How does a small protein hold on to a surface that offers so little grease? The site here, on a transcriptional regulator from Bacteria candidate phyla, is largely helical and largely polar. Glutamines, serines and charged side chains surround a few nonpolar patches, and a binder has to make up for the water it displaces from them.

The target sequence: MSEFNEFIDLTYSIKDRALLEDFLIGITTPKERLELVQRIKIMKRLIAGDPQQQIASDLGVGIATITRGSKELSQGRFKVLKELA

The starting design, an 84-residue minibinder: SEEERKEVYRRLSEGLKEVEEIFDQVDKHGLDEVLDELEDALDEKWKPVQAAPGMNAVIIMENFVAGIRAYANEQIALKEAANQ

Predicted starting complex, target first:
């Protein structure tokens, strides 16, 4: 976890949008970026109250990924997404 | 029938909610490998349930939930005993 904190601190320090995009593209693969975007879509649908079965079917993702996301939401994560809803 | 289809959907949804609770308990106890195992098991169990939803799929899913609940509780108890 301390190494993940270094990632958080570095990312937080980047205040220019173009530099942040360059950094995130540089450290991820195209597949990893698709997965990140898909997780945001999943969480937005869970926050909206969509059923897990429907989300998994509509997005073509494994049900366990949706169930894990719902668990994280129940633990109080994703306040930023709830505020944007 | 439509009423049967709605009841199947409702009970499968309840089963997934129970799985979510089990995942939470395993995660809170730091059993990362057990959690990975349960996630894989859910995906494998869900394949036939999704392919042929019906009351038989509900029974299979509810039995699955009971089984993983017992397994998770055993693993949590073993970890708690090892930490004493």
């Amino acid at each position: 976890m301390s190494e993940f904190n270094e990632f958080i601190d570095l990312t937080y320090s980047i205040k220019d949008r173009a530099l942040l995009e360059d950094f995130l593209i540089g450290i991820t693969t195209p597949k990893e970026r698709l997965e990140l975007v898909q997780r945001i879509k999943i969480m937005k649908r869970l926050i909206a109250g969509d059923p897990q079965q429907q989300i998994a079917s509509d997005l073509g993702v494994g049900i366990a990924t949706i169930t894990r996301g719902s668990k994280e939401l129940s633990q109080g994560r994703f306040k930023v997404l709830k505020e944007l809803a | 029938s439509e009423e049967e289809r709605k009841e199947v959907y409702r009970r499968l949804s309840e089963g997934l909610k129970e799985v979510e609770e089990i995942f939470d308990q395993v995660d809170k106890h730091g059993l990362d490998e057990v959690l990975d195992e349960l996630e894989d098991a859910l995906d494998e169990k869900w394949k036939p349930v999704q392919a042929a939803p019906g009351m038989n799929a509900v029974i299979i899913m509810e039995n699955f939930v009971a089984g993983i609940r017992a397994y998770a509780n055993e693993q949590i108890a073993l970890k708690e005993a090892a930490n004493q």

The binder meets the site with its first two helices, and each step mutates the best design so far. All structures and effects here are computed, with each effect judged by comparing predicted interfaces, and nothing is measured.

The first step is L35→E, in the binder's second helix, and it ranks far better. The leucine has no lasting contact with the target, whereas the glutamate forms a salt bridge with the target's K71. The binder's D27 also gains a hydrogen bond to the target's Q75. An acid within reach of a positive patch is the likely reason for the gain, and E35 is carried forward.

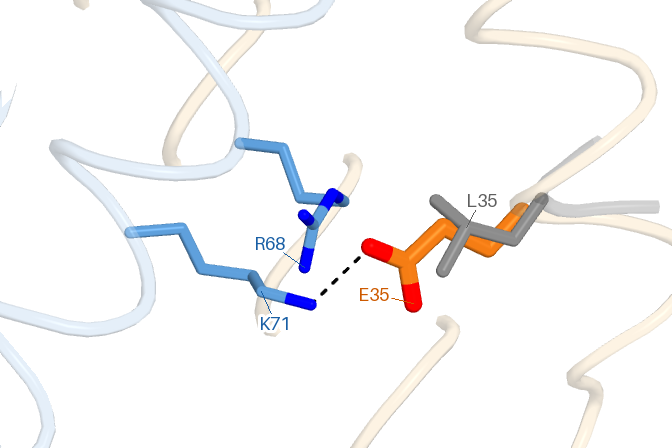
L35→E beside the target's R68 and K71, with the old side chain in gray, the new one in orange and target residues in blue. Throughout, dashed lines are the polar contacts of just the one model drawn; only those that persist from model to model count as bonds in the text.

Next come L16→F and D24→N, both in the first helix. The pair is expected to hurt. Like the leucine, F16 touches the target's Q52 and I63, and it adds Q53, while N24 keeps the aspartate's contacts and adds a hydrogen bond to the target's S74. New contacts appear farther along the binder, but its Y9 and S13 lose their hydrogen bonds to Q53. The larger ring may be disturbing that end of the interface, though the two mutations cannot be separated here.

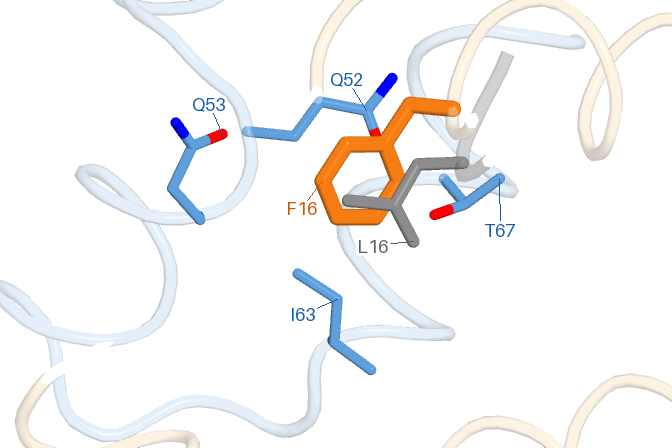
L16→F among the target's Q52, Q53, I63 and T67.

Y9→F with S13→E, near the start of the first helix, ranks better. F9 keeps the tyrosine's packing against the target's P51 and Q53, along with its backbone hydrogen bond. Serine 13 only hydrogen-bonds to Q53, but the longer glutamate also lies against P51, Q52 and Q53 and bonds to the backbone of both glutamines. Exposed backbone NH groups are natural partners for a carboxylate, so E13 is a plausible source of the gain, although it is not tested alone. Both mutations join E35 in the best design so far.

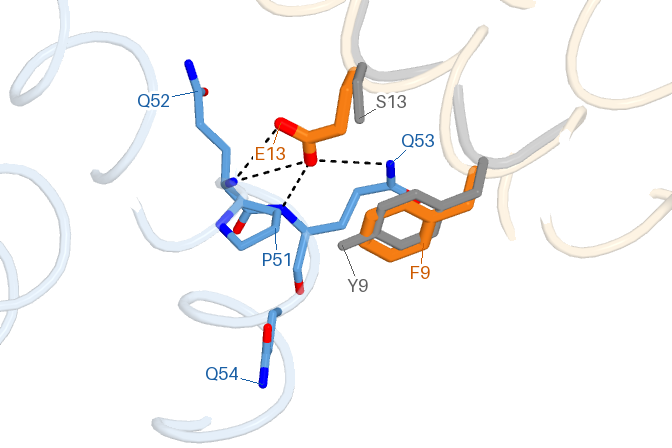
Y9→F and S13→E with the target's P51, Q52, Q53 and Q54.

L12→N, also in the first helix, is predicted to be neutral. The leucine rests against the target's Q53 and the asparagine only grazes it, which suggests that this contact contributes little. L12 stays.

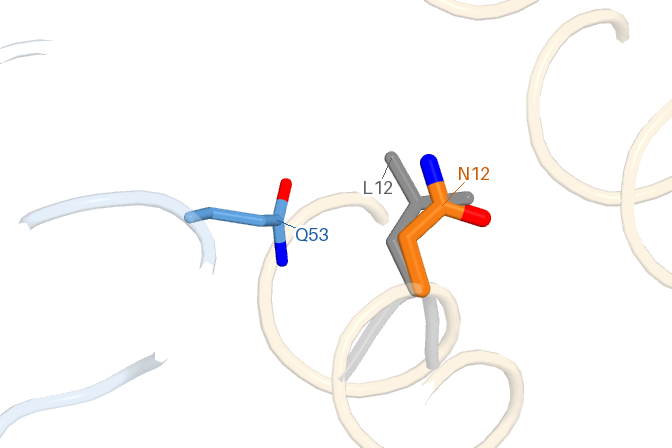
L12→N next to the target's Q53.

Q75→K changes the binder's own residue 75, in its third helix, and ranks about the same. Neither side chain makes steady contact with the target, so the added charge has no partner there.

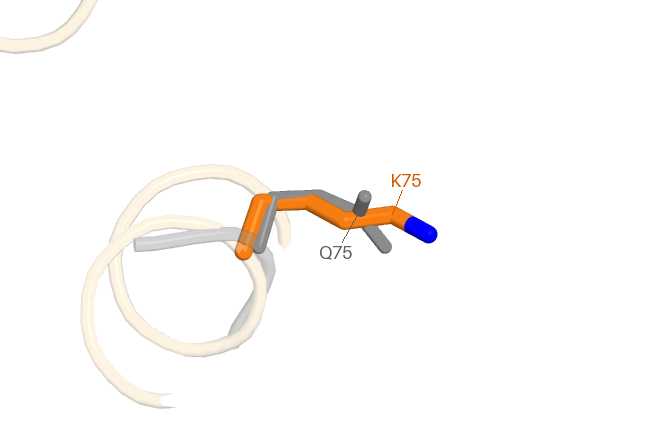
The binder's Q75→K, with no target residue close enough to draw.

Combining E13→S with E39→L, in the second helix, is predicted to be deleterious. Serine retains a hydrogen bond to the target's Q53 but gives up the glutamate's packing and backbone bonds. L39 touches the target's A64 and R68, yet cannot replace the salt bridge E39 makes with R68. Either loss, or both, could account for the result, and both glutamates stay.

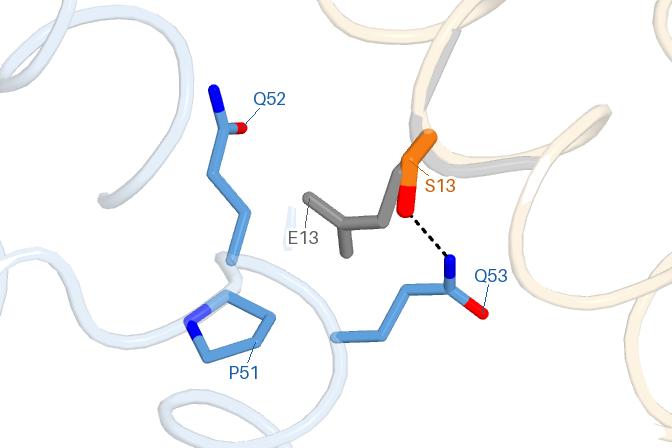
E13→S with the target's P51, Q52 and Q53.

D24→L on its own leaves the ranking essentially unchanged. The aspartate sits against the target's K71 and hydrogen-bonds to its Q75, while the leucine simply packs against both. The binder's E20 also loses its hydrogen bond to the target's S74. Either the packing compensates or those bonds are worth little, and D24 remains.

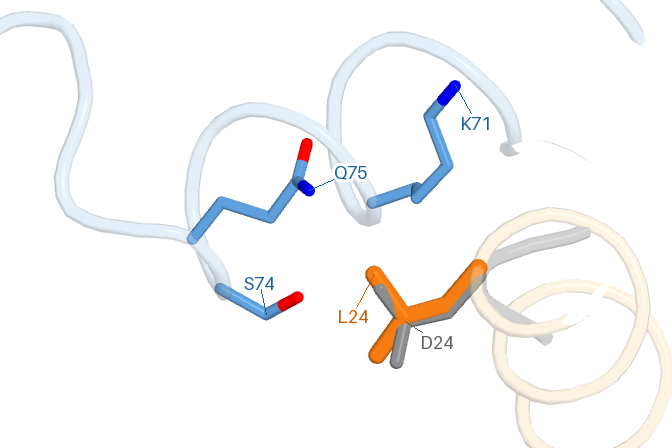
D24→L near the target's K71, S74 and Q75.

L12→K is expected neither to help nor to hurt. Lysine lies against the target's Q53 as leucine does, presumably using the hydrocarbon part of its side chain.

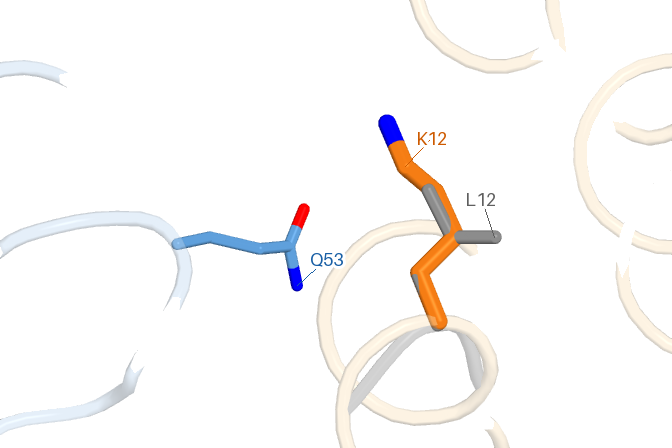
L12→K next to the target's Q53.

With L16→H, the design ranks far worse. The leucine packs against the target's Q52 and I63. Histidine keeps I63 but trades Q52 for Q53, and the binder's E20 loses its hydrogen bond to Q52. A flat, polar ring seems a poor fit for this partly nonpolar spot. The earlier phenylalanine variant also fared worse, so shape may matter as well as polarity.

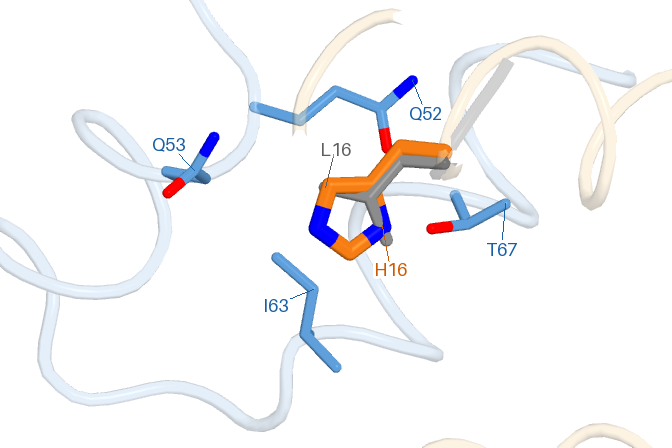
L16→H among the target's Q52, Q53, I63 and T67.

Pairing D24→L with D27→S, one turn along the first helix, is predicted to be neutral. L24 behaves as before. Serine 27 scarcely reaches the target, giving up the aspartate's salt bridge with K71 and hydrogen bond to Q75, but also ending its close approach to the target's like-charged E72. Since D24→L alone is neutral, D27 looks dispensable, perhaps because its attraction and repulsion roughly cancel.

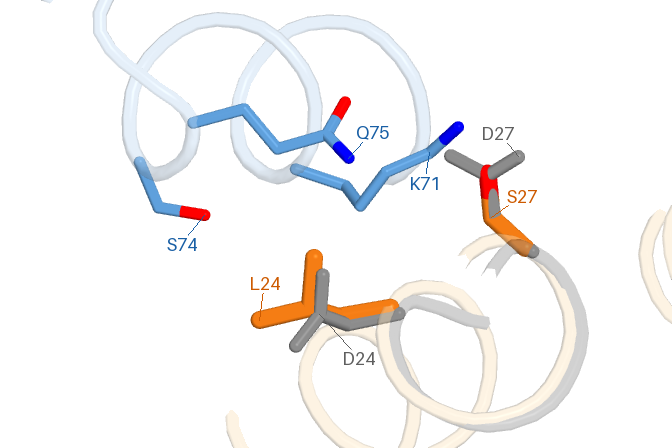
D24→L and D27→S with the target's K71, S74 and Q75.

D24→L together with I59→V ranks about level with the best design so far. The leucine again packs against the target's K71 and Q75, and E20 again loses its bond to S74. Binder position 59, in the third helix, has no steady target contact with either side chain.

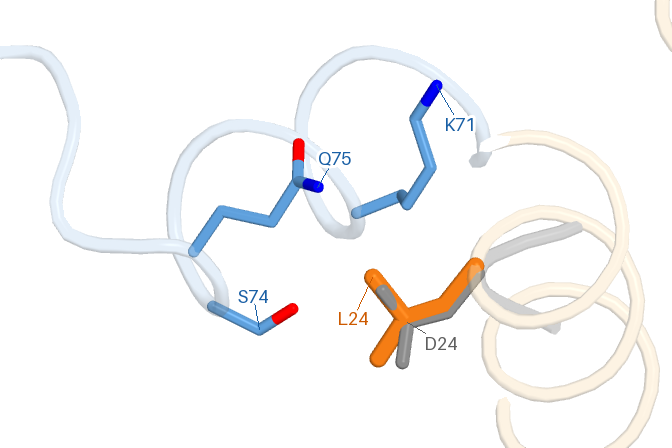
D24→L alongside the target's K71, S74 and Q75.

The conservative mutation E35→D is expected to hurt. In the best design so far, E35 forms salt bridges with both R68 and K71 of the target, while aspartate holds on to neither. The charge is the same and the side chain is one methylene shorter, so reach appears to be the issue.

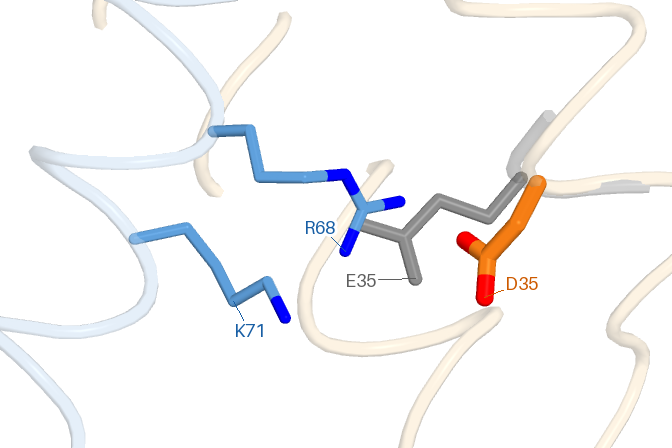
E35→D with the target's R68 and K71.

F23→G in the first helix, with L42→Y in the second, ranks far worse. F23 normally lies across the target's T67, R68 and K71, and L42 against its I63, A64 and T67. The variant has no reliably predicted binding position, so its contacts cannot be read. Glycine removes a large packing surface and tends to weaken helices, and tyrosine may be too bulky for the leucine's place, but neither can be singled out.

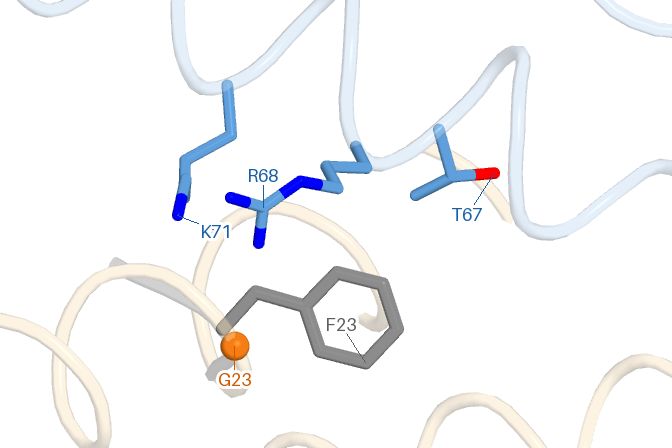
F23→G with the target's T67, R68 and K71, the variant overlaid on the earlier design's pose.

Reversing a charge with E35→R is predicted to be deleterious. Where glutamate pairs with the target's R68 and K71, arginine brings a positive charge close to both. Other contacts slip too, including the binder's F23 on K71 and its hydrogen bonds from E20 to Q52 and from D27 to Q75. Repulsion is the likely cause, and E35 stays.

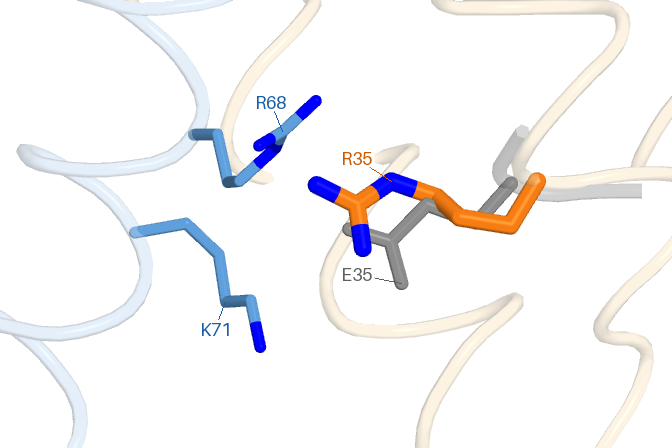
E35→R with the target's R68 and K71.

D24→V makes no real difference to the ranking. Valine still touches the target's K71 but lacks the hydrogen bond to its Q75. The binder's E20 loses its bond to S74, while E35 gains packing on K71. As with leucine, the aspartate's polar contact seems optional.

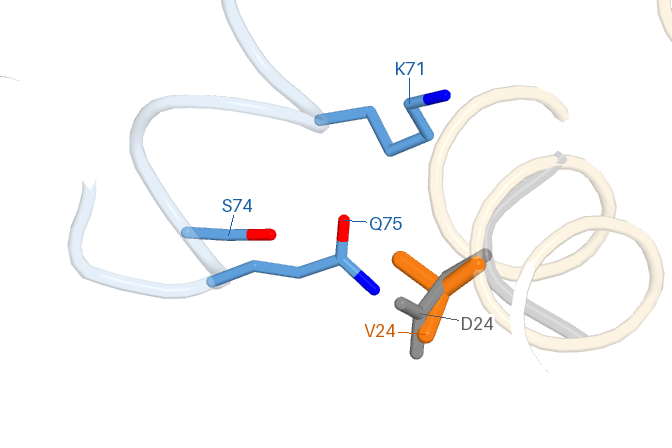
D24→V near the target's K71, S74 and Q75.

For L12→M, the predicted effect is neutral. Methionine rests on the target's Q53 much as leucine does, consistent with this position's tolerance of asparagine and lysine.

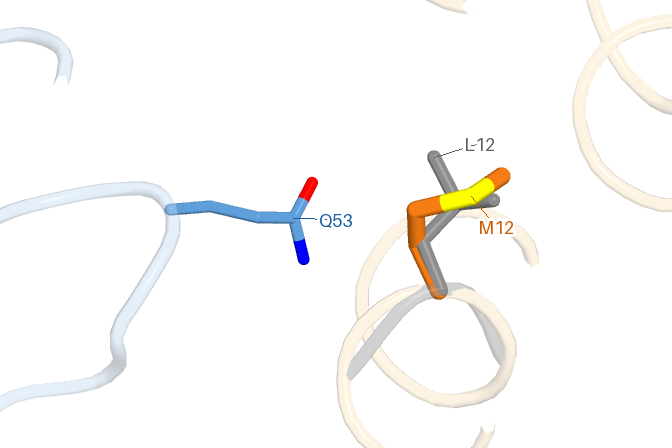
L12→M next to the target's Q53.

The best design overall carries Y9→F, S13→E and L35→E. It ranks far better than the start, and its interface is predicted with confidence.

Its sequence: SEEERKEVFRRLEEGLKEVEEIFDQVDKHGLDEVEDELEDALDEKWKPVQAAPGMNAVIIMENFVAGIRAYANEQIALKEAANQ

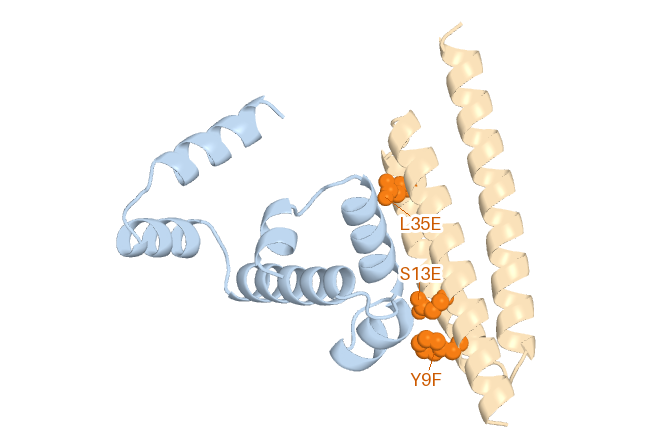
The final complex, with the target in pale blue, the binder in pale orange and the side chains that differ from the start as orange spheres.

The predictions favor a binder that answers the target's R68 and K71 with acids long enough to reach them. The clearest case is glutamate at binder position 35, where leucine, aspartate and arginine all rank lower. E39 also pairs with R68, and E13 bonds to the backbone of the target's Q52 and Q53, with F9 packed nearby, though the evidence for these comes only from paired mutations.

Between those polar anchors, the predictions favor nonpolar cover for the target's I63, A64 and T67: leucine at binder position 16 and, on joint evidence, F23 and L42. The binder's E20, D43 and W46 also make modelled contacts but are never varied. Positions 12, 24 and 27 look forgiving, and 59 and 75 lie off the interface. The things to avoid are a short or positive side chain at 35, a ring at 16 (histidine most clearly), and stripping position 23 while enlarging 42.